Designing a minibinder against a Dyadobacter Crp/Fnr regulator

The target is a Crp/Fnr family transcriptional regulator from Dyadobacter: MNKSRLITYLSHLHPIRPEFEELLSKKLQQHIFKKGRALREPLRSSSVWFVAHGILKASYYDQVGNEHVTRFWHEDEILLLEVNAYKSIPSADYLIMLEDTVLLSLPDHVIGYCLKNFREAHTLRAMLFHKDRDRAEVLGHLLKLPLADGYGKFREIYPVHRIPVKDVASYLGVHPKRISELRSKR

The starting design is a 64-residue minibinder: SIYEKMYRNSFEVFFKESGDFEKSYNEVLAINPGMSEKQKKKLYKLLKEEEKKLKKEKAEKEKQ

Structure prediction before any mutation:
Amino acid sequence: MNKSRLITYLSHLHPIRPEFEELLSKKLQQHIFKKGRALREPLRSSSVWFVAHGILKASYYDQVGNEHVTRFWHEDEILLLEVNAYKSIPSADYLIMLEDTVLLSLPDHVIGYCLKNFREAHTLRAMLFHKDRDRAEVLGHLLKLPLADGYGKFREIYPVHRIPVKDVASYLGVHPKRISELRSKR
Amino acid sequence: SIYEKMYRNSFEVFFKESGDFEKSYNEVLAINPGMSEKQKKKLYKLLKEEEKKLKKEKAEKEKQ
């Protein structure tokens, strides 16, 4: 069950009481998107999303129209969209599905209810904020390494074989040919 | 900041339940590890402001 993946994920981070677990089972919303689907302004319906299946990227497009990939998510990862919206740093214009993808969301009013009624919801939110910040900082760390080492670490984090070469190249700030060469060497 | 909004929200919930500033402040610290002493002092001031706001709101609500 897709909802049980999220509940299992959260319970590994911190114990959750049965009443909270039951609420999640009832109120989580499932969204199914085809490969290539682009979601513009993803903060509109919910600030919290979970990847049950698939892979997606965050991209913005510059004035010339060139795509800049800033982030990836795959199975068992949380998207905290409100945390990523900064006016002084380009925010993602789009979330783009790299595969057929299943996302779970929790409506913002339900998040508010959880925070009012379950102490563990505050602990979980703080842990997820810190995880999201750490993951957002990964790119900066990878860019300081020689490309081969940065790509090697990228492969440890993400299933690189499921991600188009052009998107890995955009993320790492290099020409796609350099990623193709690294991929062929195994 | 986004983190300050989170801290205030957690504190509000904890303080409305306990009525105890120090207990509520320490609970916010416990769920947000890794703060320096400077950050802890800044948080203390931030949450004292929130306490005053919540007490004022309660007092005004009770007049109605």

The site is mostly helical, spanning target residues L115 to R133, with E82 and V83 alongside. The binder's first helix lays I2, Y3 and M6 around the target's F129, while N9 hydrogen-bonds to target R125 and S10, V13 and F14 gather at target H122. Binder E17 and, from the second helix, E27 form salt bridges with target R119.

The structures and binding effects described here all come from computation, with nothing measured at the bench. Each candidate is made from the best design so far, the current lead, and compared with it. Edits always refer to the binder.

1. E17Y is predicted to impair binding severely. The original glutamate, on the first helix, pairs with target R119, and with tyrosine there the binder cannot be placed reliably. Losing the negative charge beside that arginine is a likely cause.

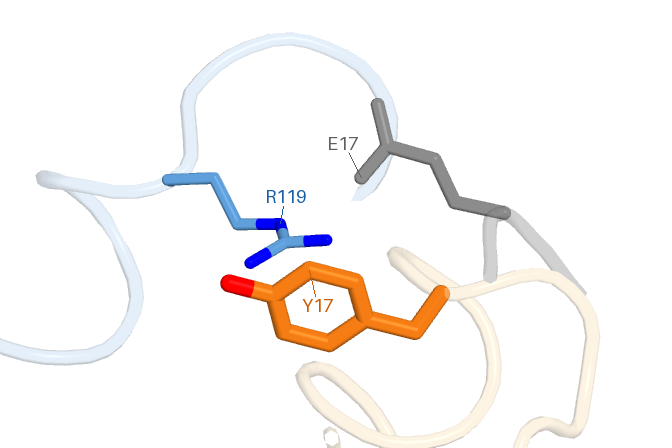
E17Y near target R119, overlaid on the earlier pose, with the old side chain in gray, the new one in orange and target residues in blue. Here and below, any dashes link polar atoms that lie close in one sampled model; the discussion ignores those that don't recur across predictions.

2. With N9D, S10D and F14L together, the candidate ranks far lower. In the lead, these first-helix positions hydrogen-bond to target R125 and H122 and rest against R119 and H122. The candidate yields no dependable pose, and this result alone cannot divide the blame.

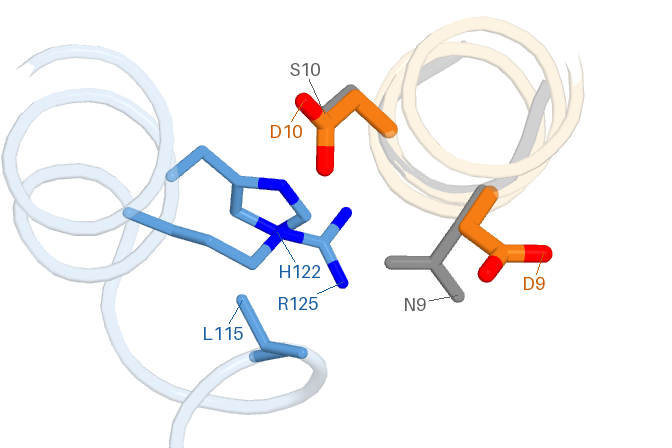
S10D and N9D overlaid on the earlier pose, with target L115, H122 and R125.

3. F14L alone sends computed binding sharply down. The phenylalanine lies against target R119 and H122, where a flat ring may offer a surface that leucine cannot, though the new placement is too uncertain to check. This edit could by itself account for the previous result.

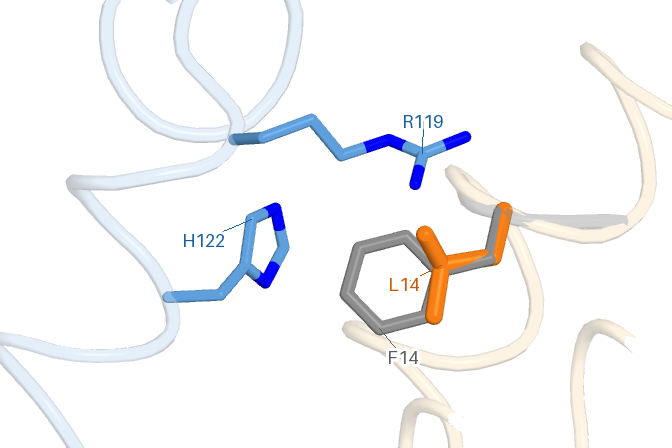
F14L superimposed on the earlier pose beside target R119 and H122.

4. M6Y underperforms in silico. Methionine reaches from the first helix to target R125, A126 and F129, with a backbone hydrogen bond to R125. Tyrosine keeps only the packing against R125, and binder Y3 loses touch with target R133. The rigid ring probably fits less well than a flexible chain.

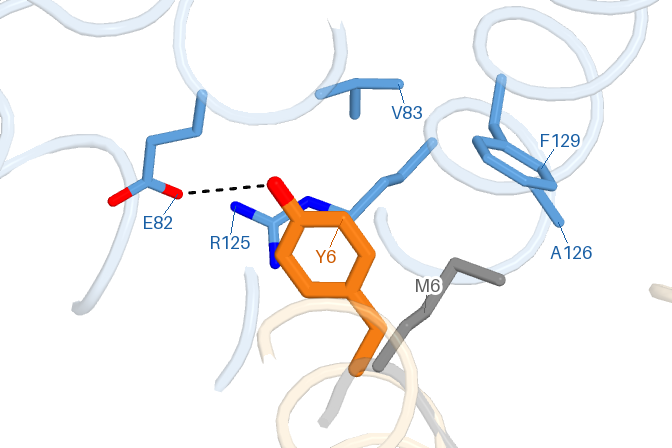
M6Y among target E82, V83, R125, A126 and F129.

5. S10K is predicted to be very damaging. The small serine sits against target H122 and hydrogen-bonds to it, whereas the lysine version has no trustworthy pose. A long, positive side chain may be both crowded and repelled here, close to target R125.

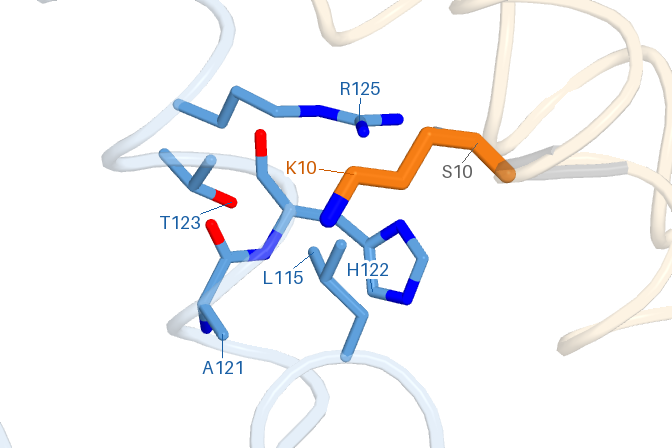
S10K overlaid on the earlier pose, with target residues including H122 and R125.

6. M6Q ranks far below the current lead. Glutamine is about as long as methionine but polar, which plausibly suits the greasy surface of target A126 and F129 poorly. The modelled complex is too uncertain to show its contacts.

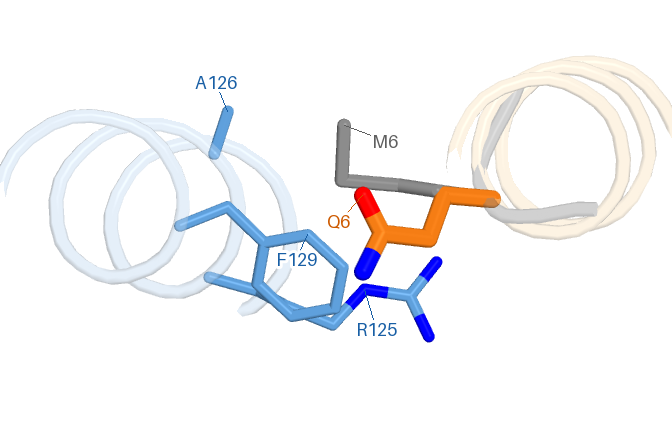
M6Q superimposed on the earlier pose near target R125, A126 and F129.

7. Computed binding goes down with N9M. Asparagine's hydrogen bond to target R125 gives way to glancing contact with L115, H122 and R125, and the backbone hydrogen bond between binder M6 and R125 also goes. The edit seems to surrender polar interactions for little packing.

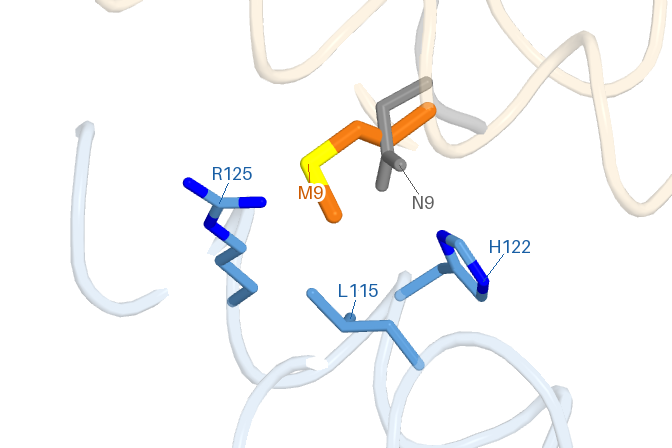
N9M with target L115, H122 and R125.

8. E27D outperforms the starting design in silico and becomes the current lead. The shorter acid on the second helix keeps the salt bridge to target R119, while binder K23 now sits near that arginine, an ordinarily unfavorable pairing of like charges. These contacts do not explain the gain.

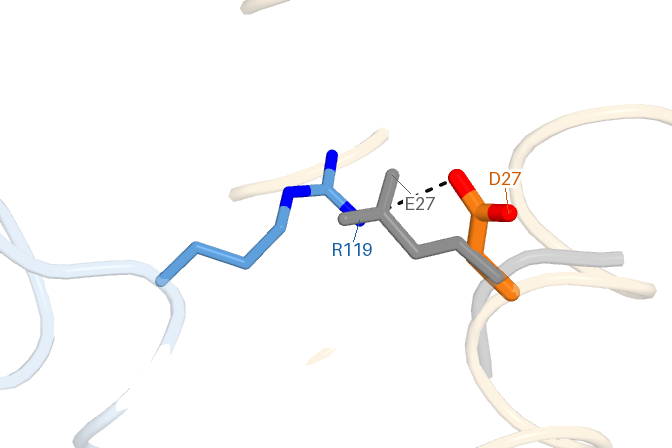
E27D beside target R119.

9. I2F is predicted to impair binding. In the new lead, this isoleucine at the start of the first helix touches target E82 and F129. Phenylalanine touches V83 instead, suggesting that the larger ring cannot settle in the same spot.

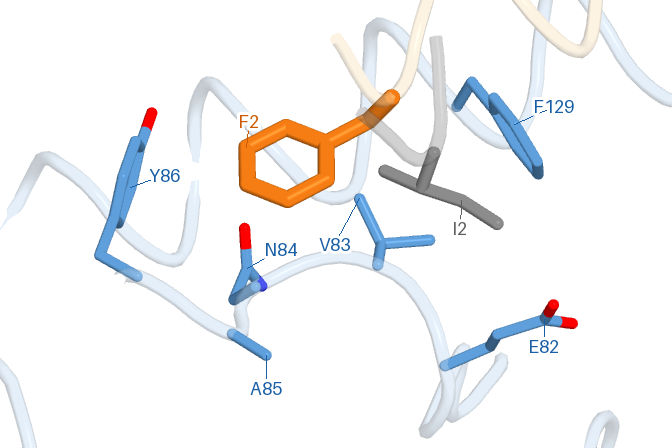
I2F with target E82 through Y86 and F129.

10. Combining N9D, D27E and N32F lowers computed binding steeply. D9 forms a salt bridge with target R125, and E27 keeps the one with R119 while undoing the earlier edit. In the binder's loop, position 32 trades a hydrogen bond to target H130 for packing against A126. Binder I2, Y3 and M6 also lose contacts, and binder K5 comes close to the like-charged R125. No single edit can be held responsible for the whole drop.

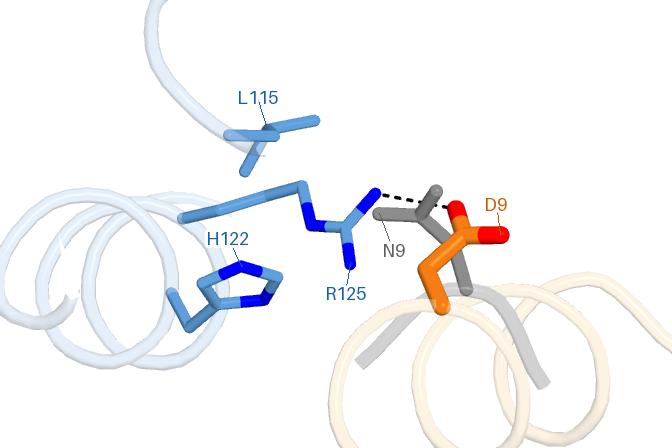
N9D with target L115, H122 and R125.

11. N9E is predicted to be tolerated, ranking about level with the current lead, which stays. The hydrogen bond to target R125 becomes a salt bridge. An acid appears to fit here, although the charge pair brings no clear benefit on its own.

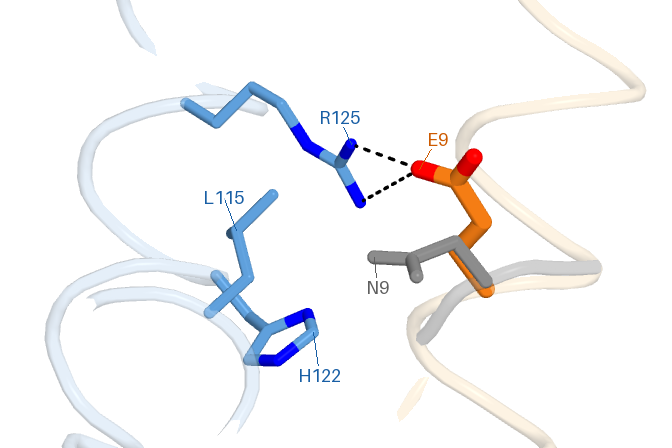
N9E alongside target L115, H122 and R125.

12. S10T leaves computed binding essentially unchanged and is not carried forward. Like serine in the lead, threonine hydrogen-bonds to target H122 and R125 and rests against H122. Binder I31 also picks up contact with target A126. Keeping a small side chain with a hydroxyl probably explains the tolerance.

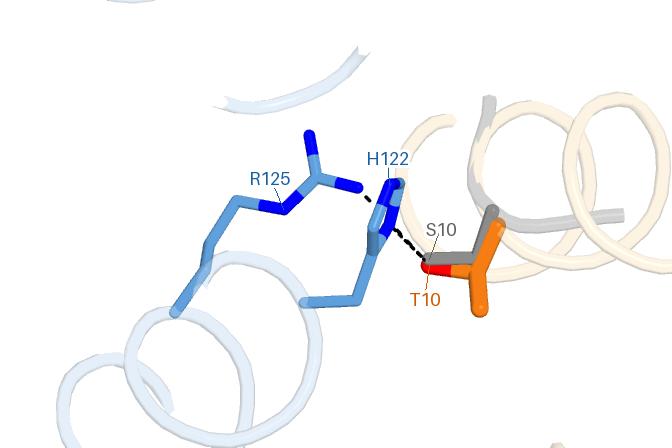
S10T with target H122 and R125.

13. The candidate carrying Y3F, M6A and N9Q ranks lower. F3 still lies against target F129 and R133 but lacks the hydroxyl to bond with the F129 backbone. A6 makes a backbone hydrogen bond to target R125 but gives up methionine's packing, while Q9 preserves the hydrogen bond to R125. The losses at positions 3 and 6 are plausible causes, though neither is isolated.

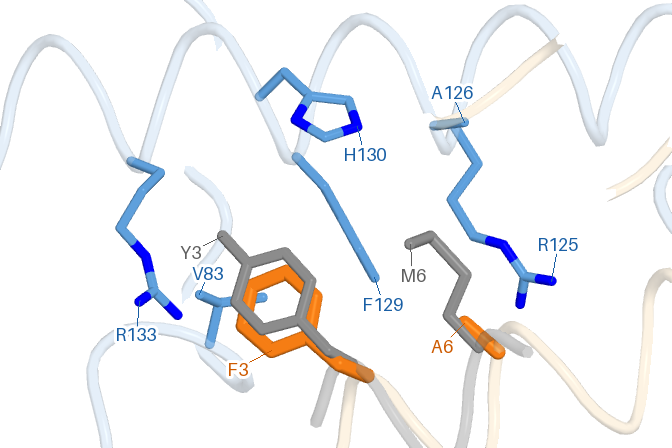
Y3F and M6A with target residues including R125, A126, F129 and R133.

14. Together, N9L, S10A and I31L underperform in silico. L9 touches target L115 and H122, and A10 stays against H122, but both positions lose their hydrogen bonds. On the second helix, L31 adds contact with target A126 and a backbone hydrogen bond to H130. Meanwhile, binder I2 and Y3 loosen their hold around target F129 and R133. The new contacts apparently fail to repay these losses.

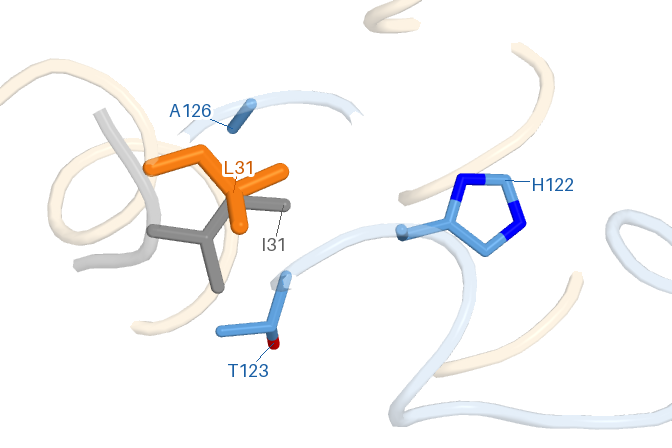
I31L with target H122, T123 and A126.

15. N9D, V13F and K38S together are predicted to improve binding greatly, and all are kept. Where valine touches only target H122, F13 spreads across K116, N117, F118, R119 and H122. D9 forms a salt bridge with target R125, and position 38, on the third helix, has no lasting target contact before or after. Binder I31 gains contact with target A126, while S10 loses its bond to R125 and F14 its contact with H122. The broad aromatic packing is an appealing explanation, especially as N9E changes little, but none of these edits is tested alone.

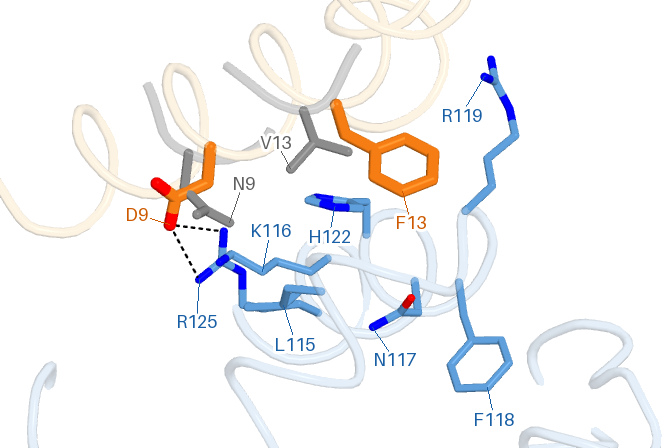
V13F and N9D with target L115 through R119, H122 and R125.

The best design overall is candidate 15, which carries N9D, V13F, E27D and K38S. It ranks far above the start and has a confidently predicted interface.

Its sequence is: SIYEKMYRDSFEFFFKESGDFEKSYNDVLAINPGMSESQKKKLYKLLKEEEKKLKKEKAEKEKQ

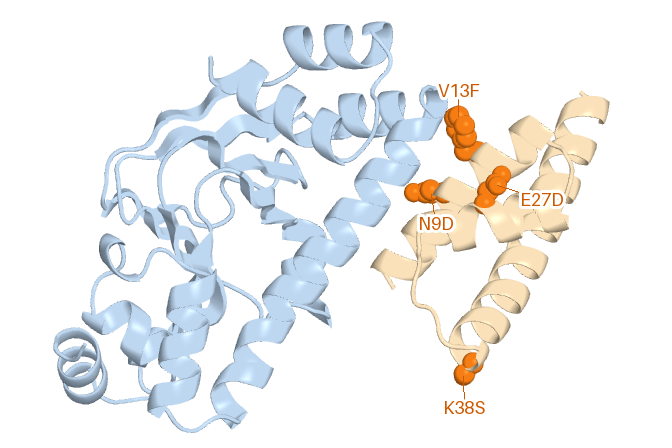
The final complex, with the target in pale blue, the binder in pale orange and side chains that differ from the start as orange spheres.

Against this target, the predictions favor a helix that combines close nonpolar packing with acids facing the target's arginines. Around target F129, they prefer isoleucine at binder position 2 and methionine at 6, with tyrosine retained at 3. Around target R119 and H122, they favor phenylalanine at 14 and, as part of a combined change, at 13, with a small serine or threonine at 10 and support from I31. Target R119 is best served by glutamate at 17 and aspartate at 27, and target R125 by asparagine or an acid at 9.

The predictions argue against aromatic rings at 2 or 6, glutamine at 6, methionine at 9, lysine at 10, leucine at 14, and trading the acid at 17 for tyrosine. Extra contact appears most useful when the existing packing around F129 and the polar partners of R119 and R125 stay in place.